# Designing a nanobody against a HAD-superfamily hydrolase

The target is a HAD-superfamily hydrolase (subfamily IA, variant 3) from Oscillospiraceae.

Target sequence: MIKAVAFDMDGVLFDTERISKSTWTQVGKEWNLPGVESLLNRAMGLNYEDTRTLFFKKYGKNFLYDDFRTRCSEIFDGELLKEGLPMKPGVLEILSYLKEAKIPVALSTSTRRVKTIAHLKQAGIEDYFEVVVTGDTVKHSKPNPEIYCNTCRALGTAPQETIAIEDSPNGLQSARRAGMFVVMIPDQVAPNKELEPFYDRVFKSLIDLKEWLCTDAFE

Starting nanobody, numbered sequentially along the chain: QVQLVESGGGSVQAGGSLRLSCAASGSISDFDNLGWFRQAPGKEREGVAALVTSKGRTYYADSVKGRFTVSLDNAKNTVYLQMNSLKPEDTALYYCAAQPRGIIIARVDFLADYWGQGTQVTVSA

In silico complex, binder last:
Amino acid sequence: MIKAVAFDMDGVLFDTERISKSTWTQVGKEWNLPGVESLLNRAMGLNYEDTRTLFFKKYGKNFLYDDFRTRCSEIFDGELLKEGLPMKPGVLEILSYLKEAKIPVALSTSTRRVKTIAHLKQAGIEDYFEVVVTGDTVKHSKPNPEIYCNTCRALGTAPQETIAIEDSPNGLQSARRAGMFVVMIPDQVAPNKELEPFYDRVFKSLIDLKEWLCTDAFE
Amino acid sequence: QVQLVESGGGSVQAGGSLRLSCAASGSISDFDNLGWFRQAPGKEREGVAALVTSKGRTYYADSVKGRFTVSLDNAKNTVYLQMNSLKPEDTALYYCAAQPRGIIIARVDFLADYWGQGTQVTVSA
Repeated sequence: MIKAVAFDMDGVLFDTERISKSTWTQVGKEWNLPGVESLLNRAMGLNYEDTRTLFFKKYGKNFLYDDFRTRCSEIFDGELLKEGLPMKPGVLEILSYLKEAKIPVALSTSTRRVKTIAHLKQAGIEDYFEVVVTGDTVKHSKPNPEIYCNTCRALGTAPQETIAIEDSPNGLQSARRAGMFVVMIPDQVAPNKELEPFYDRVFKSLIDLKEWLCTDAFE
Repeated sequence: QVQLVESGGGSVQAGGSLRLSCAASGSISDFDNLGWFRQAPGKEREGVAALVTSKGRTYYADSVKGRFTVSLDNAKNTVYLQMNSLKPEDTALYYCAAQPRGIIIARVDFLADYWGQGTQVTVSA
């Protein structure tokens, strides 16, 4: 019996992983950083500090990580000013459905608190989320289950009764390790055999997930 | 560590008013959830009023809506509960409660990490 739904933000609600990937690639070229694309793939789902650790391992502890991220943020914010905050298909439809069904909804994101709140307000969807857990509040990033354990605790629901909706390998593993019912909505990474142990369902979009929830999800 | 200390409780006649204060030893402005709970004799603790700072929103139990107001004074590092039109049913031990940044719970019955010792409110008929 499903009692709640927890959404990841980037790559699930917002088409922002695409913009981040473009941004990091651009700054990587500006700074002549070999292998930054590979590092980006490993960083999906990590918070700011755990991503710093990846950069230090790759480029050394004297790497100007804060300056790199500041430059990335400038480009990222510029893109949002030009095109607005891009929503994934089906966000409003699934959130409206869950509200009508009286199913509590949480957001569980590796993104920092300030940016998370700003994105939710800009998109006009903040009021759908009864619980918001952000990345600057956990000691350990995805794939550690901490963020999802915190989310279930805040919702007051058992992990086994809570759906997690994720797009990334780190996020899928995090939710699985927390004991949740895990749904993959692919964004930058396709489903594959290595990921199969970490999700219970995969849907092409939130539109398809909503259709499943309406007909047969709560078995 | 944050300590929460309530004051302003006491005895009052039905229809009267009281203002509870909750002073924090730490930076209370850094909490996402702030509020008040109460526990009447023989009953479970219940949320009374909550303030979610990121949303600028307040939430109230149905039994107190329109009579109670929660507010925050950042300069004084103090959370208030203004209680008007008090009823005997409001008699309880009232607790100040807070949840630190990063876990936002938009409901009156929020999960709290920090609790005060409580202040007694007694409303006589």

Every structure and binding outcome here comes from computation, not experiment.

## The CDR2 and CDR3 loops

What happens when the starting design, our first template, takes the CDR3 edits Arg101 to Glu and Ile104 to Tyr?

Result: Binding is predicted to weaken greatly, and the template stays. Arg101 lies against the target's Arg113 despite their like charges, while Ile104 touches the target's Ile117 and Val132 and forms a backbone hydrogen bond with the latter. Glutamate might seem a better partner for arginine, but the edited binder cannot be placed reliably. The bulky tyrosine may not fit, though either edit could be responsible.

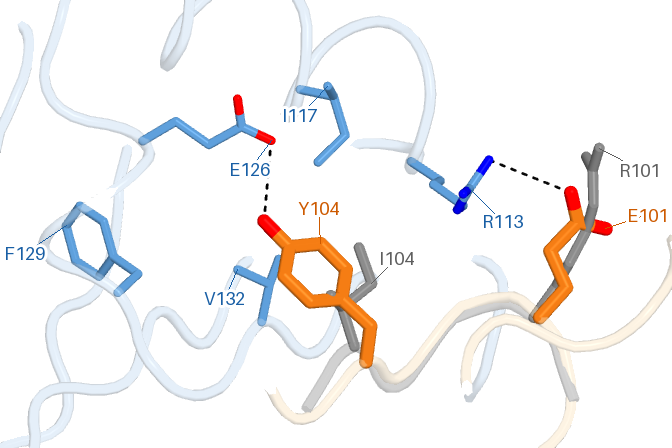
Arg101 to Glu and Ile104 to Tyr near target Arg113, Ile117 and Val132, with old side chains gray, new ones orange and target residues blue. These views use one predicted model apiece and draw its polar contacts as dashes; the text goes by what most predictions agree on, which may be fewer bonds.

What about Arg57 to Pro in CDR2, together with Gly102 to His in CDR3?

Result: The predicted effect is strongly negative, with no dependable binding position. In the template, Arg57 forms a salt bridge with the target's Asp127, and Gly102 hydrogen-bonds backbone to backbone with the target's Thr134. Proline cannot supply the charge, and histidine may crowd the close approach that glycine allows.

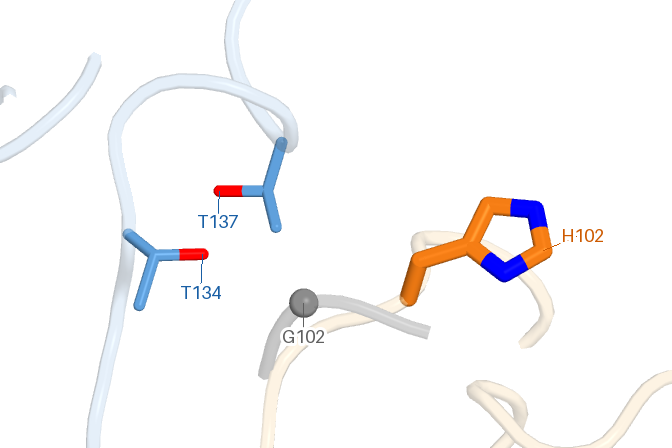
Gly102 to His beside target Thr134 and Thr137.

How does the binder fare with Ser54 to His in CDR2 and Leu111 to Val in CDR3?

Result: This design is predicted to bind better and becomes the template. Ser54 made a hydrogen bond through its backbone to the target's Lys121; His54 instead rests against target Ile117 and hydrogen-bonds to Glu126. Val111 keeps leucine's contact with the target's Arg153 and adds Ala154. Together these gains seem to outweigh the loss of a hydrogen bond from binder Lys55 to the backbone of target Phe129.

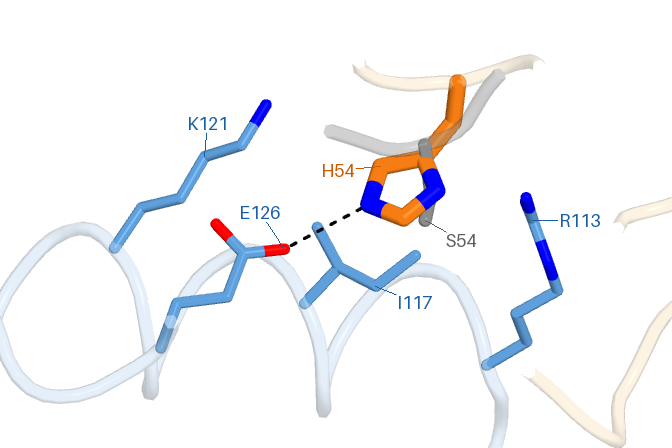
Ser54 to His among target Ile117, Lys121 and Glu126.

## Salt bridges from CDR1 and CDR3

What follows from Asp32 to Gln in CDR1 and Asp113 to Trp in CDR3?

Result: The modelled interaction gets much weaker, so both edits are dropped. The binder's Asp32 pairs with the target's Arg113, and the binder's Asp113 with the target's Arg153. Neither replacement is charged, and losing these salt bridges may explain why no convincing complex emerges.

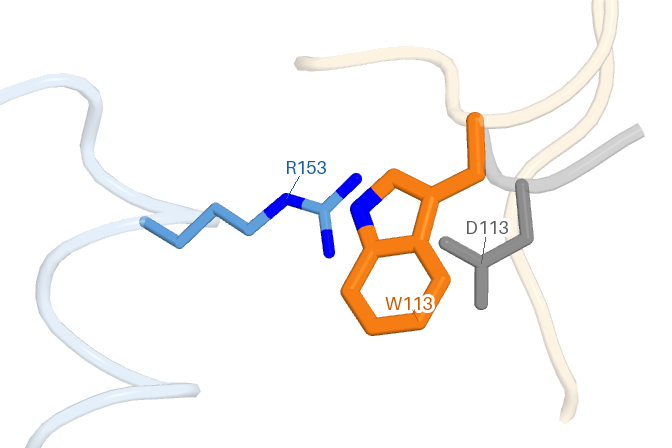
Binder Asp113 to Trp beside target Arg153.

Suppose the edits are Asp32 to Glu and, in CDR3, Arg107 to Ile?

Result: The design is predicted to bind far worse, and its placement is uncertain. Glutamate keeps the charge facing target Arg113 but lengthens the side chain. Arg107 forms a salt bridge with the target's Glu130 and hydrogen-bonds to the backbone of Ala154 and Leu155, which an isoleucine side chain cannot do. That looks the larger loss, although the extra length at 32 may also matter.

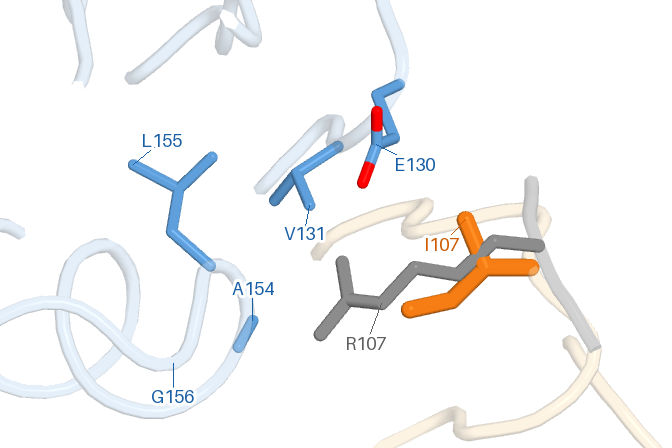
Arg107 to Ile, laid onto the template's pose, near target Glu130, Ala154 and Leu155.

## Around the target's Ile117, Val131 and Val132

What does the binder make of His54 to Phe combined with Ile105 to His in CDR3?

Result: The pair is predicted to weaken binding sharply and leaves no trustworthy pose. Phenylalanine keeps a ring but cannot reproduce histidine's hydrogen bond to target Glu126. Ile105 sits against the target's Val131 and Ala154, a nonpolar patch that probably suits a polar histidine poorly.

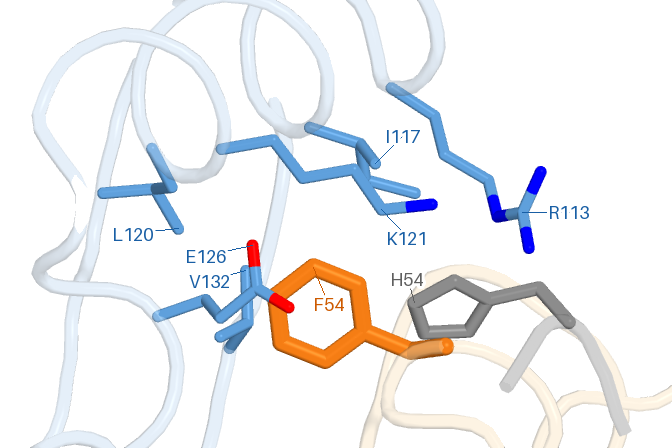
His54 to Phe near target Ile117, Lys121 and Glu126.

And Asp32 to Leu with Ile104 to Val?

Result: The predicted effect is large and negative, and the template is unchanged. Leucine cannot form the salt bridge to target Arg113, while the shorter valine may reach less well toward target Ile117 and Val132. Without a reliable model of the complex, both explanations remain inferences.

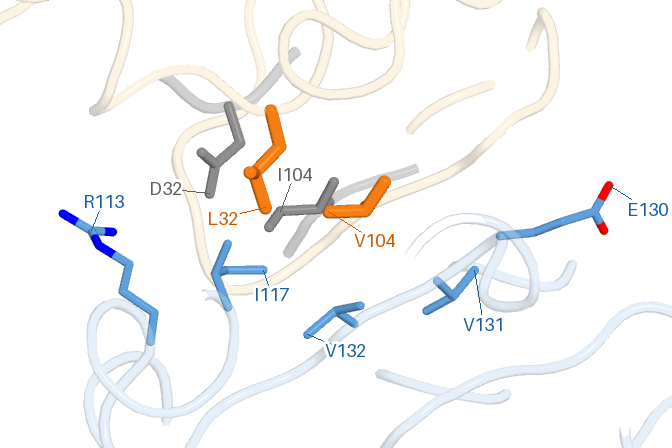
Asp32 to Leu and Ile104 to Val near target Arg113, Ile117 and Val132.

## CDR2 beside the target's Glu126 and Asp127

What comes of Arg57 to Lys along with Asp109 to Asn in CDR3?

Result: The modelled interaction gets stronger, and both edits enter the template. Lys57 preserves the salt bridge to the target's Asp127, and residue 109 has no lasting target contact before or after. The contacts do not explain the gain.

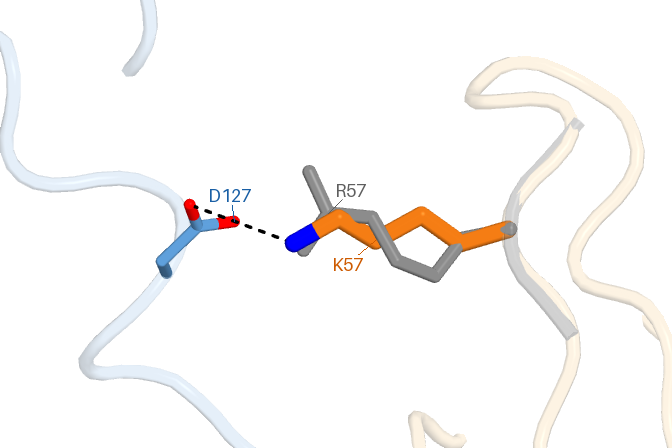
Arg57 to Lys beside target Asp127.

How do Lys55 to Arg in CDR2, plus Pro100 to Arg and Ala106 to Ser in CDR3, affect the binder?

Result: They are predicted to strengthen binding, and all are carried forward. Like the lysine, Arg55 lies against target Glu126 and pairs with Asp127. Ser106 retains alanine's contact and backbone hydrogen bond with target Glu130. Where proline had no steady contact, Arg100 hydrogen-bonds to the backbone of target Thr137, though it also approaches the like-charged Arg153. That new bond is a plausible source of the gain, but the edit is not tested alone.

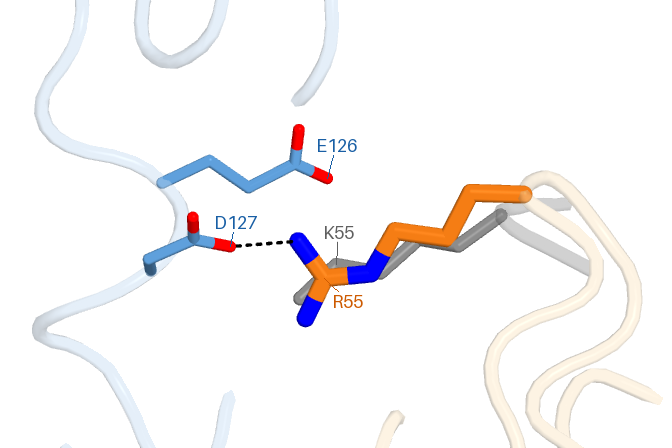
Lys55 to Arg beside target Glu126 and Asp127.

## CDR3 along the target's Glu130 to Thr137

What if the template takes Arg100 to Thr, Ile105 to Val and Ser106 to Asn?

Result: This design is predicted to bind worse and is set aside. Thr100 loses the bond to target Thr137. Val105 still touches the target's Val131 but no longer reaches Ala154, and binder Val111 loses Ala154 too. Asn106 keeps the Glu130 contacts and adds a hydrogen bond to the backbone of target Phe129, apparently too little to compensate.

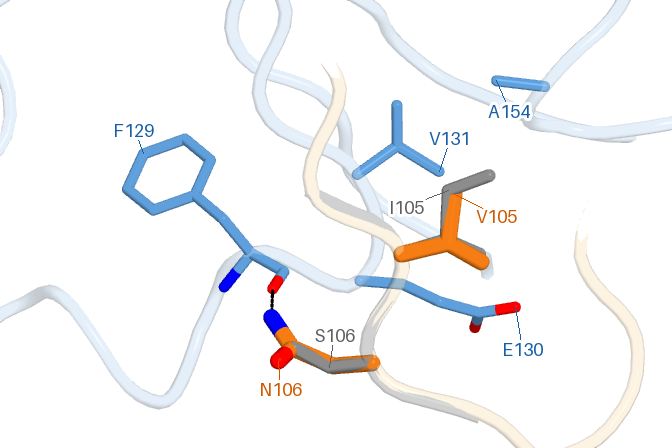
Ile105 to Val and Ser106 to Asn near target Phe129, Glu130, Val131 and Ala154.

What is the effect of Gly102 to Leu, Ile103 to Val and Ser106 to Ala?

Result: Predicted binding weakens greatly, so the template stands. Leu102 gives up glycine's hydrogen bonds to target Thr134, instead touching Thr137 and Arg113 and bonding to the latter through its backbone. Val103 keeps target Val133 but loses Thr137, while Ala106 holds on to Glu130.

Elsewhere, binder Arg55 gains hydrogen bonds to the target backbone and Ile104 meets target Arg113, but Arg100 loses its hydrogen bond and Val111 leaves target Arg153 and Ala154. Such scattered changes suggest that the loop shifts, perhaps to accommodate leucine.

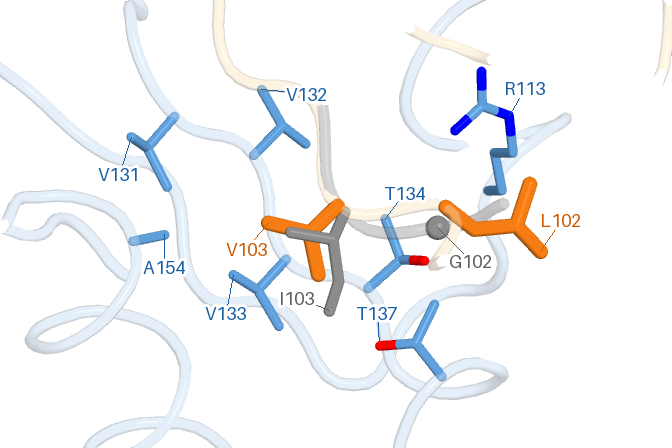
Gly102 to Leu and Ile103 to Val near target Arg113, Val133, Thr134 and Thr137.

How does the design respond to Ile103 to Gly and Ile104 to Phe?

Result: The modelled interaction becomes far weaker, with no credible pose. Glycine removes the side chain that covers the target's Val133 and Thr137 and may loosen the loop. Phenylalanine puts a rigid ring where isoleucine fits against target Ile117 and Val132, so shape may count as much as hydrophobicity.

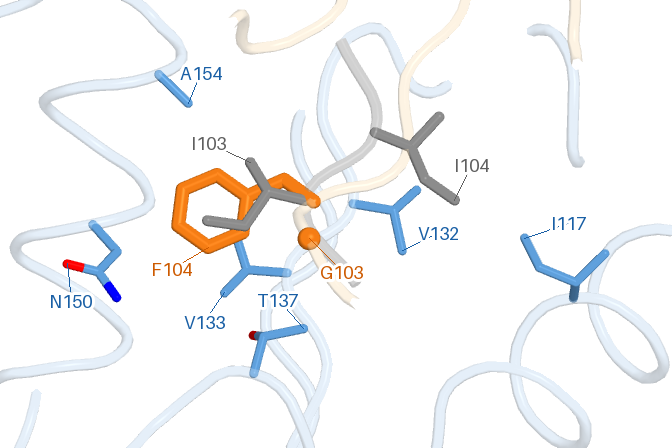
Ile103 to Gly and Ile104 to Phe near target Ile117, Val132, Val133 and Thr137.

Where do His54 to Glu, Lys57 to Ala and Ile104 to Val lead?

Result: The binder is predicted to bind much worse and has no well-defined position. Glu54 would put a negative charge near the target's Glu126, replacing histidine's hydrogen bond with likely repulsion. Ala57 cannot pair with target Asp127, and Val104 offers less nonpolar surface. Any of these could contribute.

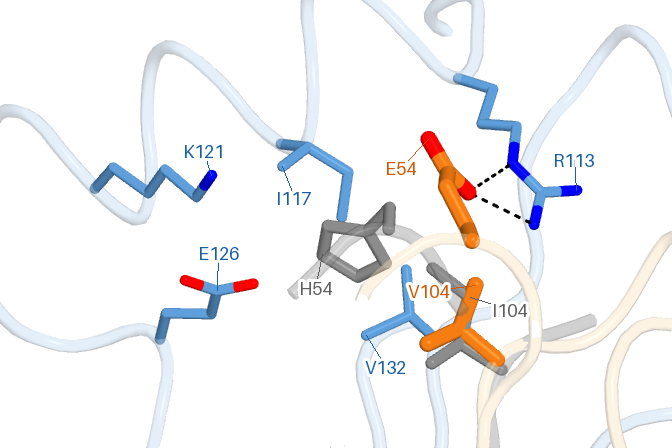
His54 to Glu and Ile104 to Val near target Ile117, Glu126 and Val132.

What do Gly102 to Arg and Ile104 to Leu do together?

Result: Their predicted effect is heavily negative, and neither is kept. Arg102 loses the hydrogen bonds to target Thr134 and only grazes Arg113 and Thr137. Leu104 retains isoleucine's contacts and adds target Arg113, which points toward position 102 as the likelier problem. Binder His54 also loses target Ile117 and Glu126, and Arg100 its bond to Thr137.

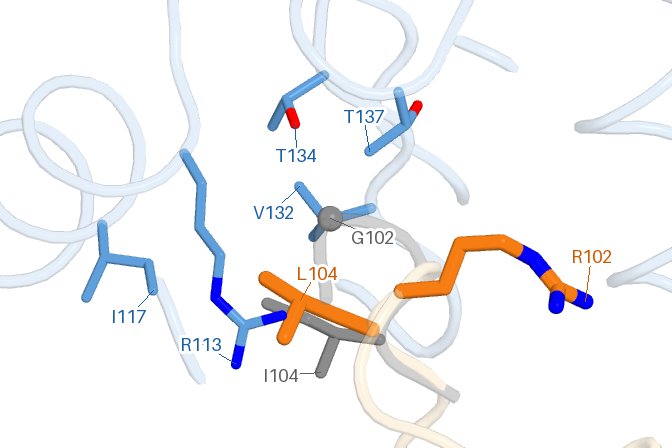
Gly102 to Arg and Ile104 to Leu near target Arg113, Ile117, Val132 and Thr134.

What happens with Gly102 to Asn and Ser106 to Asp?

Result: These edits are predicted to weaken binding severely, and the complex cannot be modelled with confidence. Even asparagine may be too large where glycine meets target Thr134. Asp106 would also bring a negative charge up against the target's Glu130.

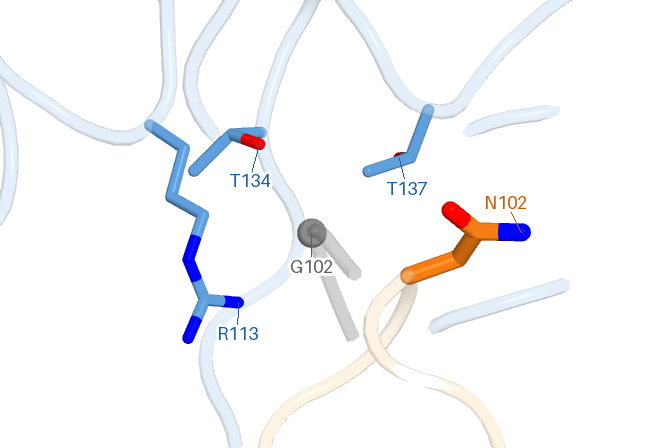
Gly102 to Asn near target Arg113, Thr134 and Thr137.

## What this target wants from a binder

The best design carries Ser54 to His, Lys55 to Arg, Arg57 to Lys, Pro100 to Arg, Ala106 to Ser, Asp109 to Asn and Leu111 to Val. It is predicted to bind far better than the start, with a confidently modelled interface.

Its sequence: QVQLVESGGGSVQAGGSLRLSCAASGSISDFDNLGWFRQAPGKEREGVAALVTHRGKTYYADSVKGRFTVSLDNAKNTVYLQMNSLKPEDTALYYCAAQRRGIIISRVNFVADYWGQGTQVTVSA

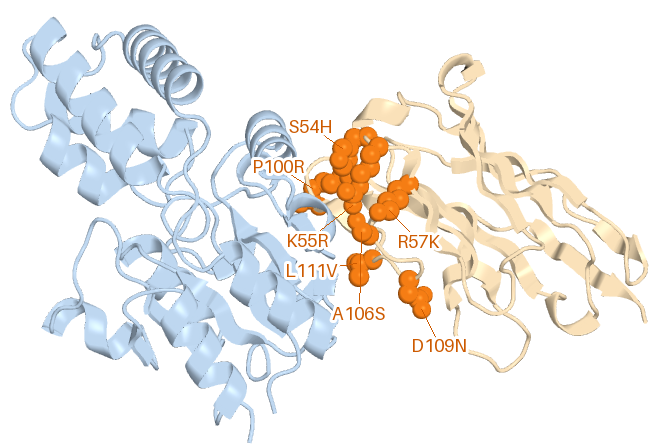
The final complex, with the target pale blue, the binder pale orange and side chains that differ from the start as orange spheres.

The predictions favor a CDR3 whose backbone pairs with the target's Thr134, Val132 and Glu130 through binder positions 102, 104 and 106. They favor glycine at 102, alanine or serine at 106, and isoleucines at 103 to 105 covering the target's Val131 to Val133, Ile117 and Ala154. Valine at 111 adds contact with that same alanine.

Around this core, the preferred binder has His54 between target Ile117 and Glu126, and positive side chains at 55 and 57 facing Asp127. Its Arg107 pairs with target Glu130, its Arg100 reaches the Thr137 backbone, and its Asp32 and Asp113 meet target Arg113 and Arg153, respectively.

Because edits always come in groups, individual blame is uncertain. Still, the predictions argue against adding a side chain at 102, reshaping the isoleucines, removing salt bridges, or placing acidic residues beside the target's Glu126 and Glu130.